User: The target is a copper-binding protein from Methylocystis: MKTYRRRQMTASIALAVGLAAGAVARDKERPVGEAEGVIRGVDAQEHKLMITHGPISGGIDMPAMTMAFQVAPSVDLSSLEKGQSVKFTVTRDDKGRYVVTAISRQK

The starting design is an 81-residue minibinder: QPFYDPGEENAFIPDLTKEEFRRIMVEDNREFSRLISKKDPSFLRRLEELERRAEGLSVREAQREYMRFFMGYFERYFGPQ

In silico complex, binder last:
């Protein structure tokens, strides 16, 4: 046990972290938050969700509340309905709007 | 368009009755309301006034007024600088 499973981890992890952090960081200026909540409404026409959520944490700090979110165009709303428990990520766009960028059902 | 302005182009109209919407915004939003009450002592009185006024509004108008009220307070005290 010598040339060591730890050796490969150290070198590979350092390179992967450095490259990924550098590349991704330059393309993303906006913080990303994570939260859980319950869907209260889906507006497919305006591409919005109303969610009663717990505290948002990570890159966005927001208390538990009910908010209407814009939803990124890539997010499919067709499987979502009021009453569903969800986990989601949120960022802010250039106009200061909170935008759900990923969402999935829980349970 | 500012985030907290739920005007015609940004209005959210969920498929909820007025009572369901009132319950969500008033009863299921208590942590937020508690935080705001510490910053603006008139908040709860203004919310009571809004609830009474909303009884005379359409579902669409009531939902818009609630959203304007809560999102306005959110932006003032938790929004970006």
């Amino acid at each position: 046990m010598k040339t060591y499973r730890r050796r490969q981890m150290t070198a590979s992890i350092a390179l992967a972290v450095g490259l990924a952090a550098g590349a991704v960081a330059r393309d993303k200026e906006r913080p990303v938050g994570e939260a859980e909540g319950v869907i209260r409404g889906v507006d497919a026409q305006e591409h919005k969700l109303m969610i009663t959520h717990g505290p948002i944490s990570g890159g966005i700090d927001m208390p538990a509340m009910t908010m209407a979110f814009q939803v990124a165009p890539s997010v499919d709303l067709s499987s979502l309905e009021k009453g569903q428990s969800v986990k989601f990520t949120v960022t802010r766009d250039d106009k200061g709007r909170y935008v759900v960028t990923a969402i999935s059902r829980q349970k | 368009q500012p985030f907290y302005d739920p005007g015609e182009e940004n209005a959210f109209i969920p498929d909820l009755t007025k009572e369901e919407f009132r319950r969500i915004m008033v009863e299921d939003n208590r942590e937020f309301s508690r935080l705001i009450s510490k910053k603006d002592p008139s908040f709860l009185r203004r919310l009571e006034e809004l609830e009474r006024r909303a009884e005379g509004l359409s579902v669409r108008e009531a939902q818009r007024e609630y959203m304007r009220f809560f999102m306005g307070y959110f932006e003032r005290y938790f929004g970006p600088q």

Where does it sit?

Advisor: On the target's strand residues R40–D43, K48–M50, M65–Q70, R92, R97 and Y98, and nearby loops including D61–A64 and K82. All structures and outcomes here are predictions, with no measured affinities behind them. Each step swaps binder residues in the reference, the best design so far.

User: What about F12Q with F78L? Loop residue F12 lies against target G41, D43, K48–M50 and A68; F78, in helix 4, meets target P63.

Advisor: A large predicted loss. L78 still meets P63, but Q12 only grazes D43 and the binder shifts. Losing the ring's broad coverage probably matters.

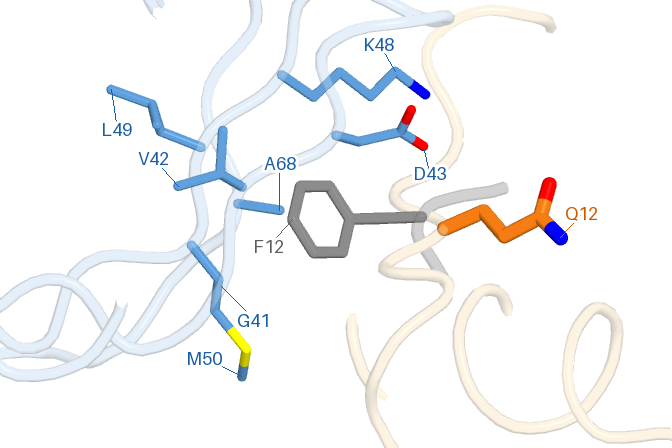
F12Q near target D43, K48 and M50, with the old side chain gray, the new one orange and target residues blue. Each close-up shows one of several predicted models, with close polar atoms joined by dashes; the discussion ignores those that don't recur across predictions.

User: E9D and E31Q? E9, in helix 1, has no lasting contact; E31, in helix 2, touches target A64.

Advisor: Predicted binding hardly changes. D9 makes a backbone hydrogen bond to target K48, while Q31 only brushes A64. Both swaps are chemically mild.

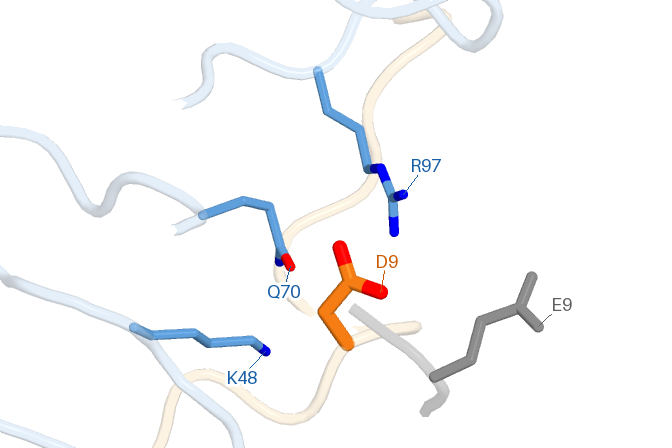
E9D with target K48, Q70 and R97, the old binder overlaid on the new pose.

User: A11D and F12M? Loop residue A11 skims target D43, E46 and K48, beside F12's patch.

Advisor: The pair badly underperforms in silico. Neither new residue holds a contact, and the pose moves. Methionine may be too flexible to replace the ring, or aspartate may dislike its acidic neighbours.

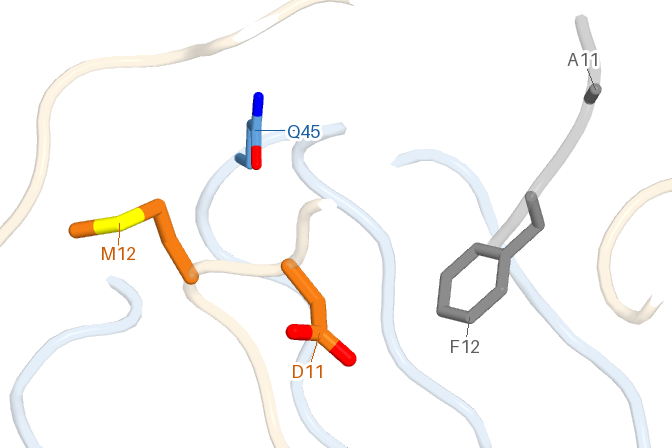
F12M and A11D with target Q45, the old binder overlaid on the new pose.

User: F21I and F74Y? F21, in helix 2, rests on target M50; F74, in helix 4, on target M62, M65, M67 and Y98.

Advisor: It is a draw in silico. I21 keeps M50, and Y74 stays in much the same patch, hydrogen-bonding to Y98. Hydrophobic coverage seems preserved.

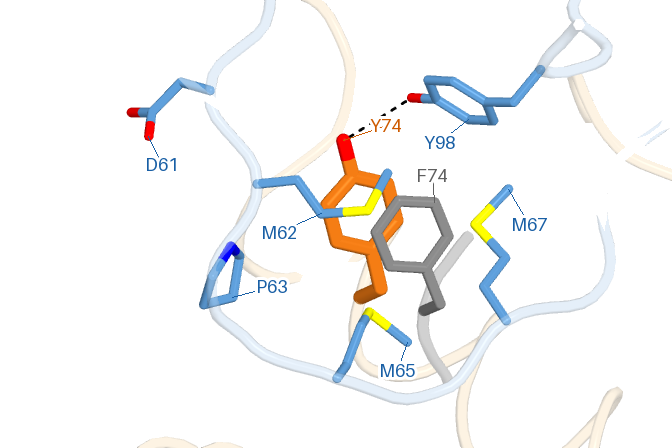
F74Y among target M62, P63, M65, M67 and Y98.

User: E20D and F32N, both in helix 2? E20 has no regular partner; F32 leans on target M65.

Advisor: They are predicted to impair binding severely, and no reliable pose emerges. Small, polar asparagine is probably a poor cover for methionine, though E20D may contribute.

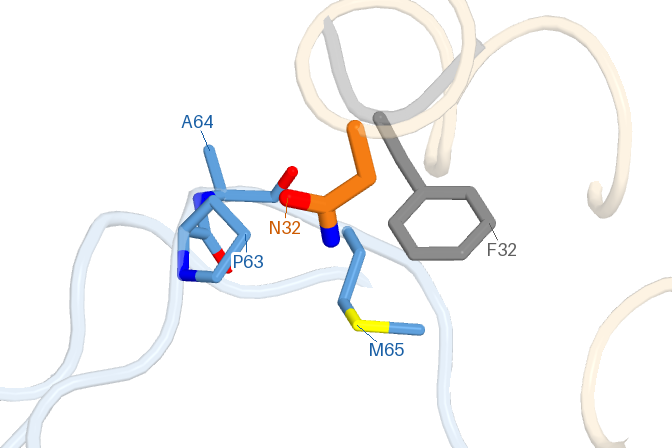
F32N near target P63, A64 and M65, the variant overlaid on the earlier pose.

User: I24L and F32W? I24, also in helix 2, touches target R40 and T66, and F32 covers M65.

Advisor: Predicted binding falls steeply, again without a trustworthy pose. Tryptophan may be too bulky, but this step cannot separate the swaps.

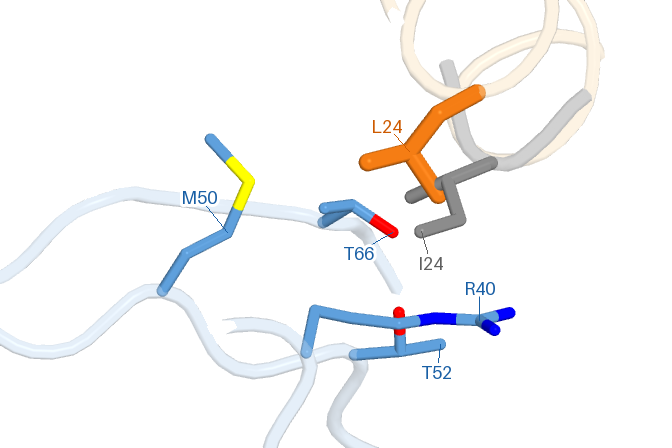
I24L near target R40, M50 and T66.

User: F12T and D28G? F12 covers the patch around target K48; D28, in helix 2, forms a salt bridge with target R40.

Advisor: This outperforms the start in silico and becomes the reference. T12 hydrogen-bonds to K48 through backbone and side chain, G28 makes a backbone hydrogen bond to target T66, and binder E75 pairs with target R92. Threonine may offer a short-range grip that glutamine and methionine miss, and glycine may let the helix approach closer. Neither effect is isolated.

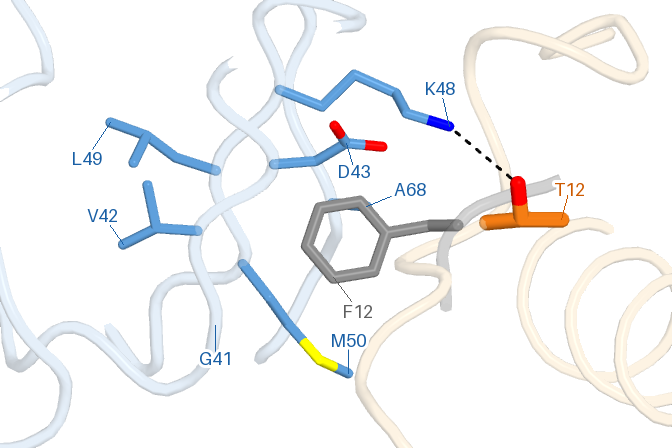
F12T beside target D43, K48 and M50.

User: E9R and F21W? E9 now has a backbone hydrogen bond to target K48, and F21 sits on M50.

Advisor: A predicted loss. R9 only grazes K48, perhaps repelled by its like charge. W21 keeps M50, but binder M25 leaves target T66 and binder M71 leaves target Y98, suggesting the bigger ring disturbs the fit.

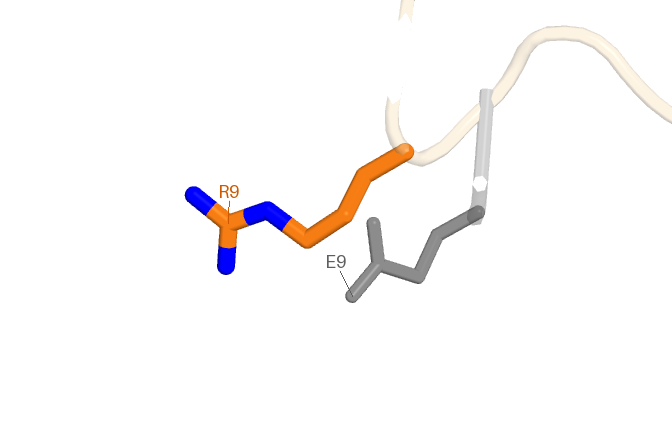
E9R, the old binder overlaid on the new pose, with no target residue near enough to draw.

User: I24M and N29S? I24 now touches target R40 and M50. N29, in helix 2, meets target M65 and T66, hydrogen-bonding to the latter's backbone.

Advisor: They are predicted to diminish binding sharply. S29 keeps that bond, but M24 lacks the M50 contact, and the backbone bond to T66 passes from G28 to M24. The helix may be seated less well, though the contacts hardly explain so large a drop.

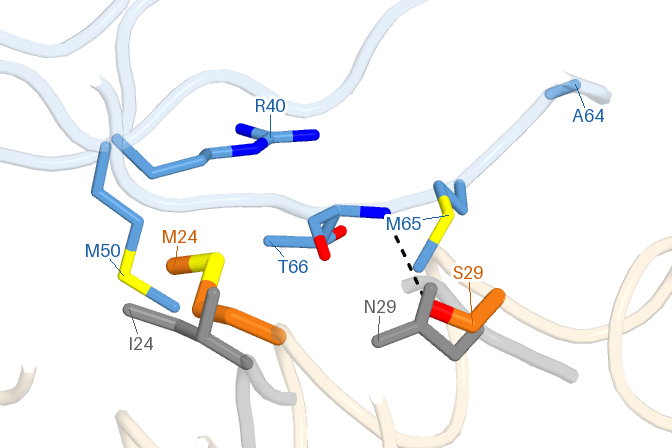
I24M and N29S with target R40, M50, M65 and T66.

User: I24L with F32Y? I24 touches target R40 and M50, and F32 now spans target P63 and M65.

Advisor: No real change is predicted. Both keep their partners, and tyrosine preserves the ring's shape. That makes tryptophan the likelier cause of the earlier I24L and F32W result, although the reference differs.

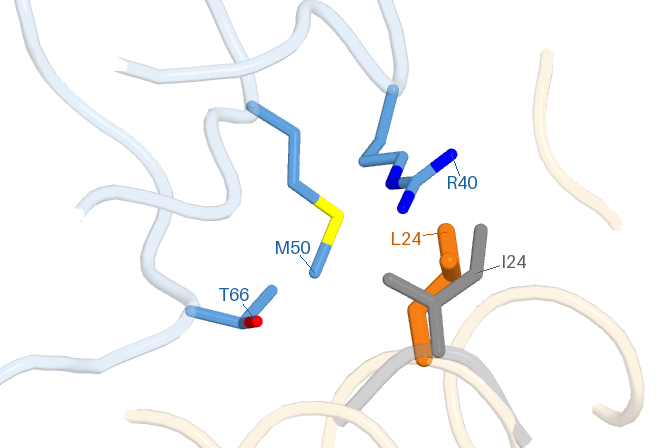
I24L with target R40, M50 and T66.

User: N29E and P80N? N29 bonds to the backbone of target T66; P80, in the tail, skims target R92.

Advisor: The predicted loss is heavy, with no dependable pose. Glutamate cannot donate a hydrogen bond as asparagine does, a plausible cause, though removing proline could also matter.

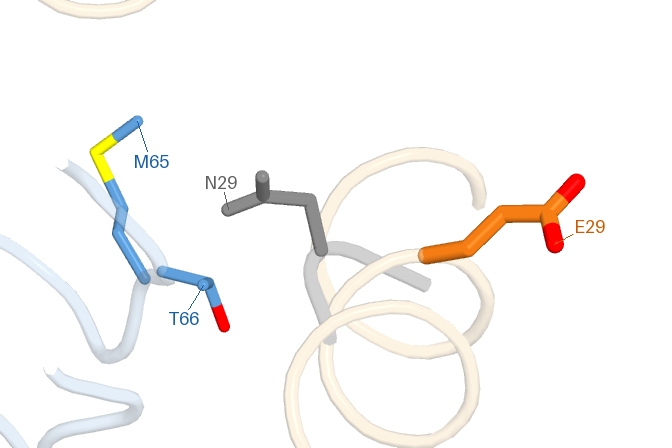
N29E near target M65 and T66, the variant overlaid on the earlier pose.

User: F21W with E75Y? F21 contacts target M50; E75, in helix 4, has its salt bridge to target R92.

Advisor: This underperforms in silico. Y75 finds no partner, and T12 loses its side-chain bond to target K48. W21 keeps M50, but binder M25 and M71 lose the same contacts as before, hinting again at crowding.

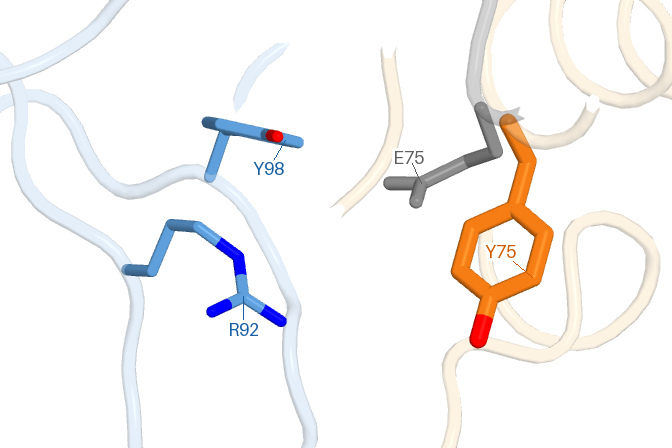
E75Y near target R92 and Y98.

User: G7S and M67Q? G7, in helix 1, has no stable contact. Binder M67, in helix 4, lies against the target's own M67 and A68.

Advisor: A predicted gain, so both carry forward. S7 stays out of contact, while Q67 touches A68 and hydrogen-bonds to its backbone. An amide can satisfy an exposed strand backbone as methionine cannot, which probably helps, though S7 could act indirectly.

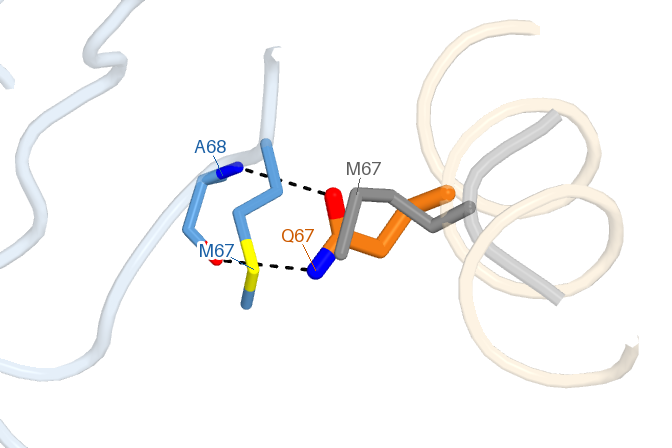
Binder M67Q beside target M67 and A68.

User: A11G and F21I? A11 brushes target K48, and F21 rests on M50.

Advisor: They come out level in silico. G11 makes no contact, I21 only skims M50, the pose shifts and binder I13 leaves target G41 and M50. The contacts don't explain why this costs so little.

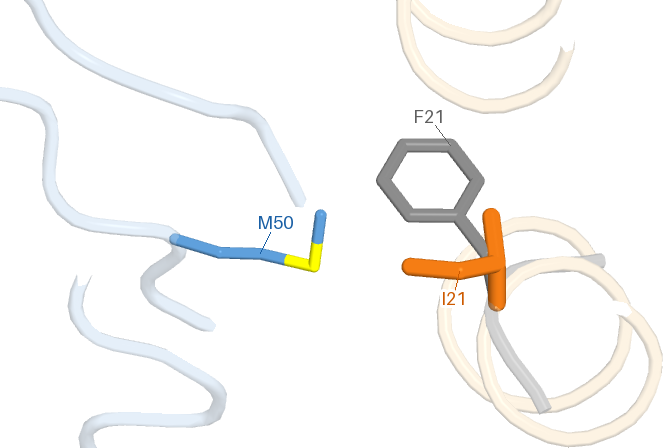
F21I beside target M50.

User: A11L and I24N? A11 only just reaches target K48; I24 meets target R40 and M50.

Advisor: They are predicted to improve binding, and both join the reference. L11 reaches target K48, A68, F69 and Q70, while N24 keeps its predecessor's partners. Binder I13 adds target K48 and L49, and binder E20 forms a salt bridge with target K82. Leucine probably fills space that alanine leaves empty, though N24 may share the credit.

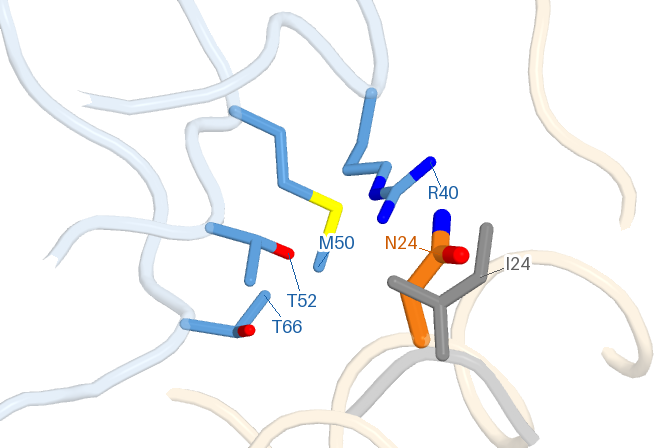
I24N with target R40, M50 and T66.

User: E20K and M71L? E20 pairs with target K82; M71, in helix 4, touches target M67 and Y98.

Advisor: Predicted binding weakens. K20 loses the salt bridge, as expected between two lysines, and L71 keeps M67 but not Y98, perhaps for lack of reach.

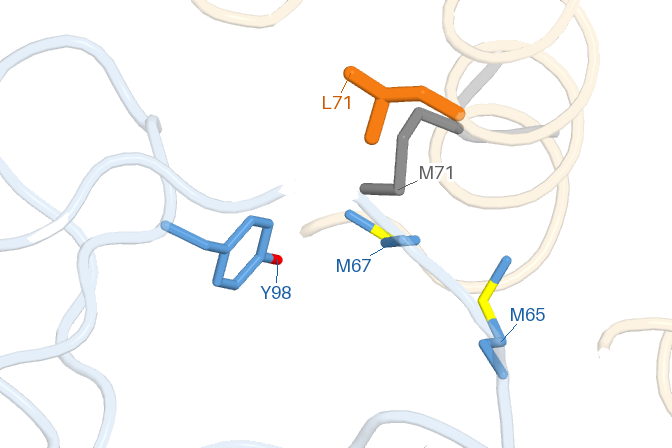
M71L with target M65, M67 and Y98.

User: N24L and G28E? N24 touches target R40 and M50; G28 has its backbone bond to target T66.

Advisor: The result is a predicted loss. L24 keeps its partners, and E28 retains the T66 bond and adds a salt bridge to R40. Yet binder E20 loses target K82, and binder M25 loses T66. A side chain at 28 may displace the helix, or position 24 may prefer asparagine.

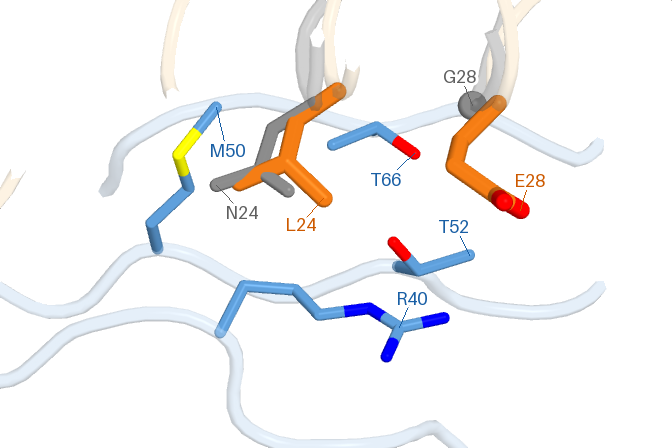
N24L and G28E with target R40, M50 and T66.

User: Which design is best overall?

Advisor: The one with G7S, A11L, F12T, I24N, D28G and M67Q, which far outperforms the start in silico and has a confidently predicted interface: QPFYDPSEENLTIPDLTKEEFRRNMVEGNREFSRLISKKDPSFLRRLEELERRAEGLSVREAQREYQRFFMGYFERYFGPQ

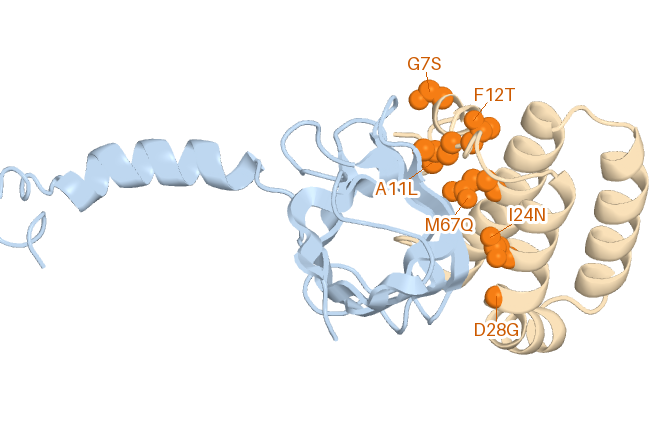
The final complex, target pale blue and binder pale orange, with side chains that differ from the start as orange spheres.

User: What does this target want from a binder?

Advisor: The predictions favor hydrophobic cover plus hydrogen bonds to its strands, though paired swaps leave individual roles uncertain. In the binder's loop, they favor L11, T12 and I13 around target K48. In helix 2, they favor E20 facing target K82, F21 or isoleucine near M50, N24 by R40, tiny G28 and hydrogen-bonding N29 at T66, and F32 or tyrosine over P63 and M65. In helix 4, they favor Q67 at the backbone of target A68, M71 reaching Y98, and F74 or tyrosine over M62 and M65.

They disfavor designs with glutamine or methionine at binder position 12, tryptophan at 21 or 32, asparagine at 32, serine or glutamate at 29, or positive charges facing the target's lysines. A salt bridge to target R40 is no assurance of a predicted gain.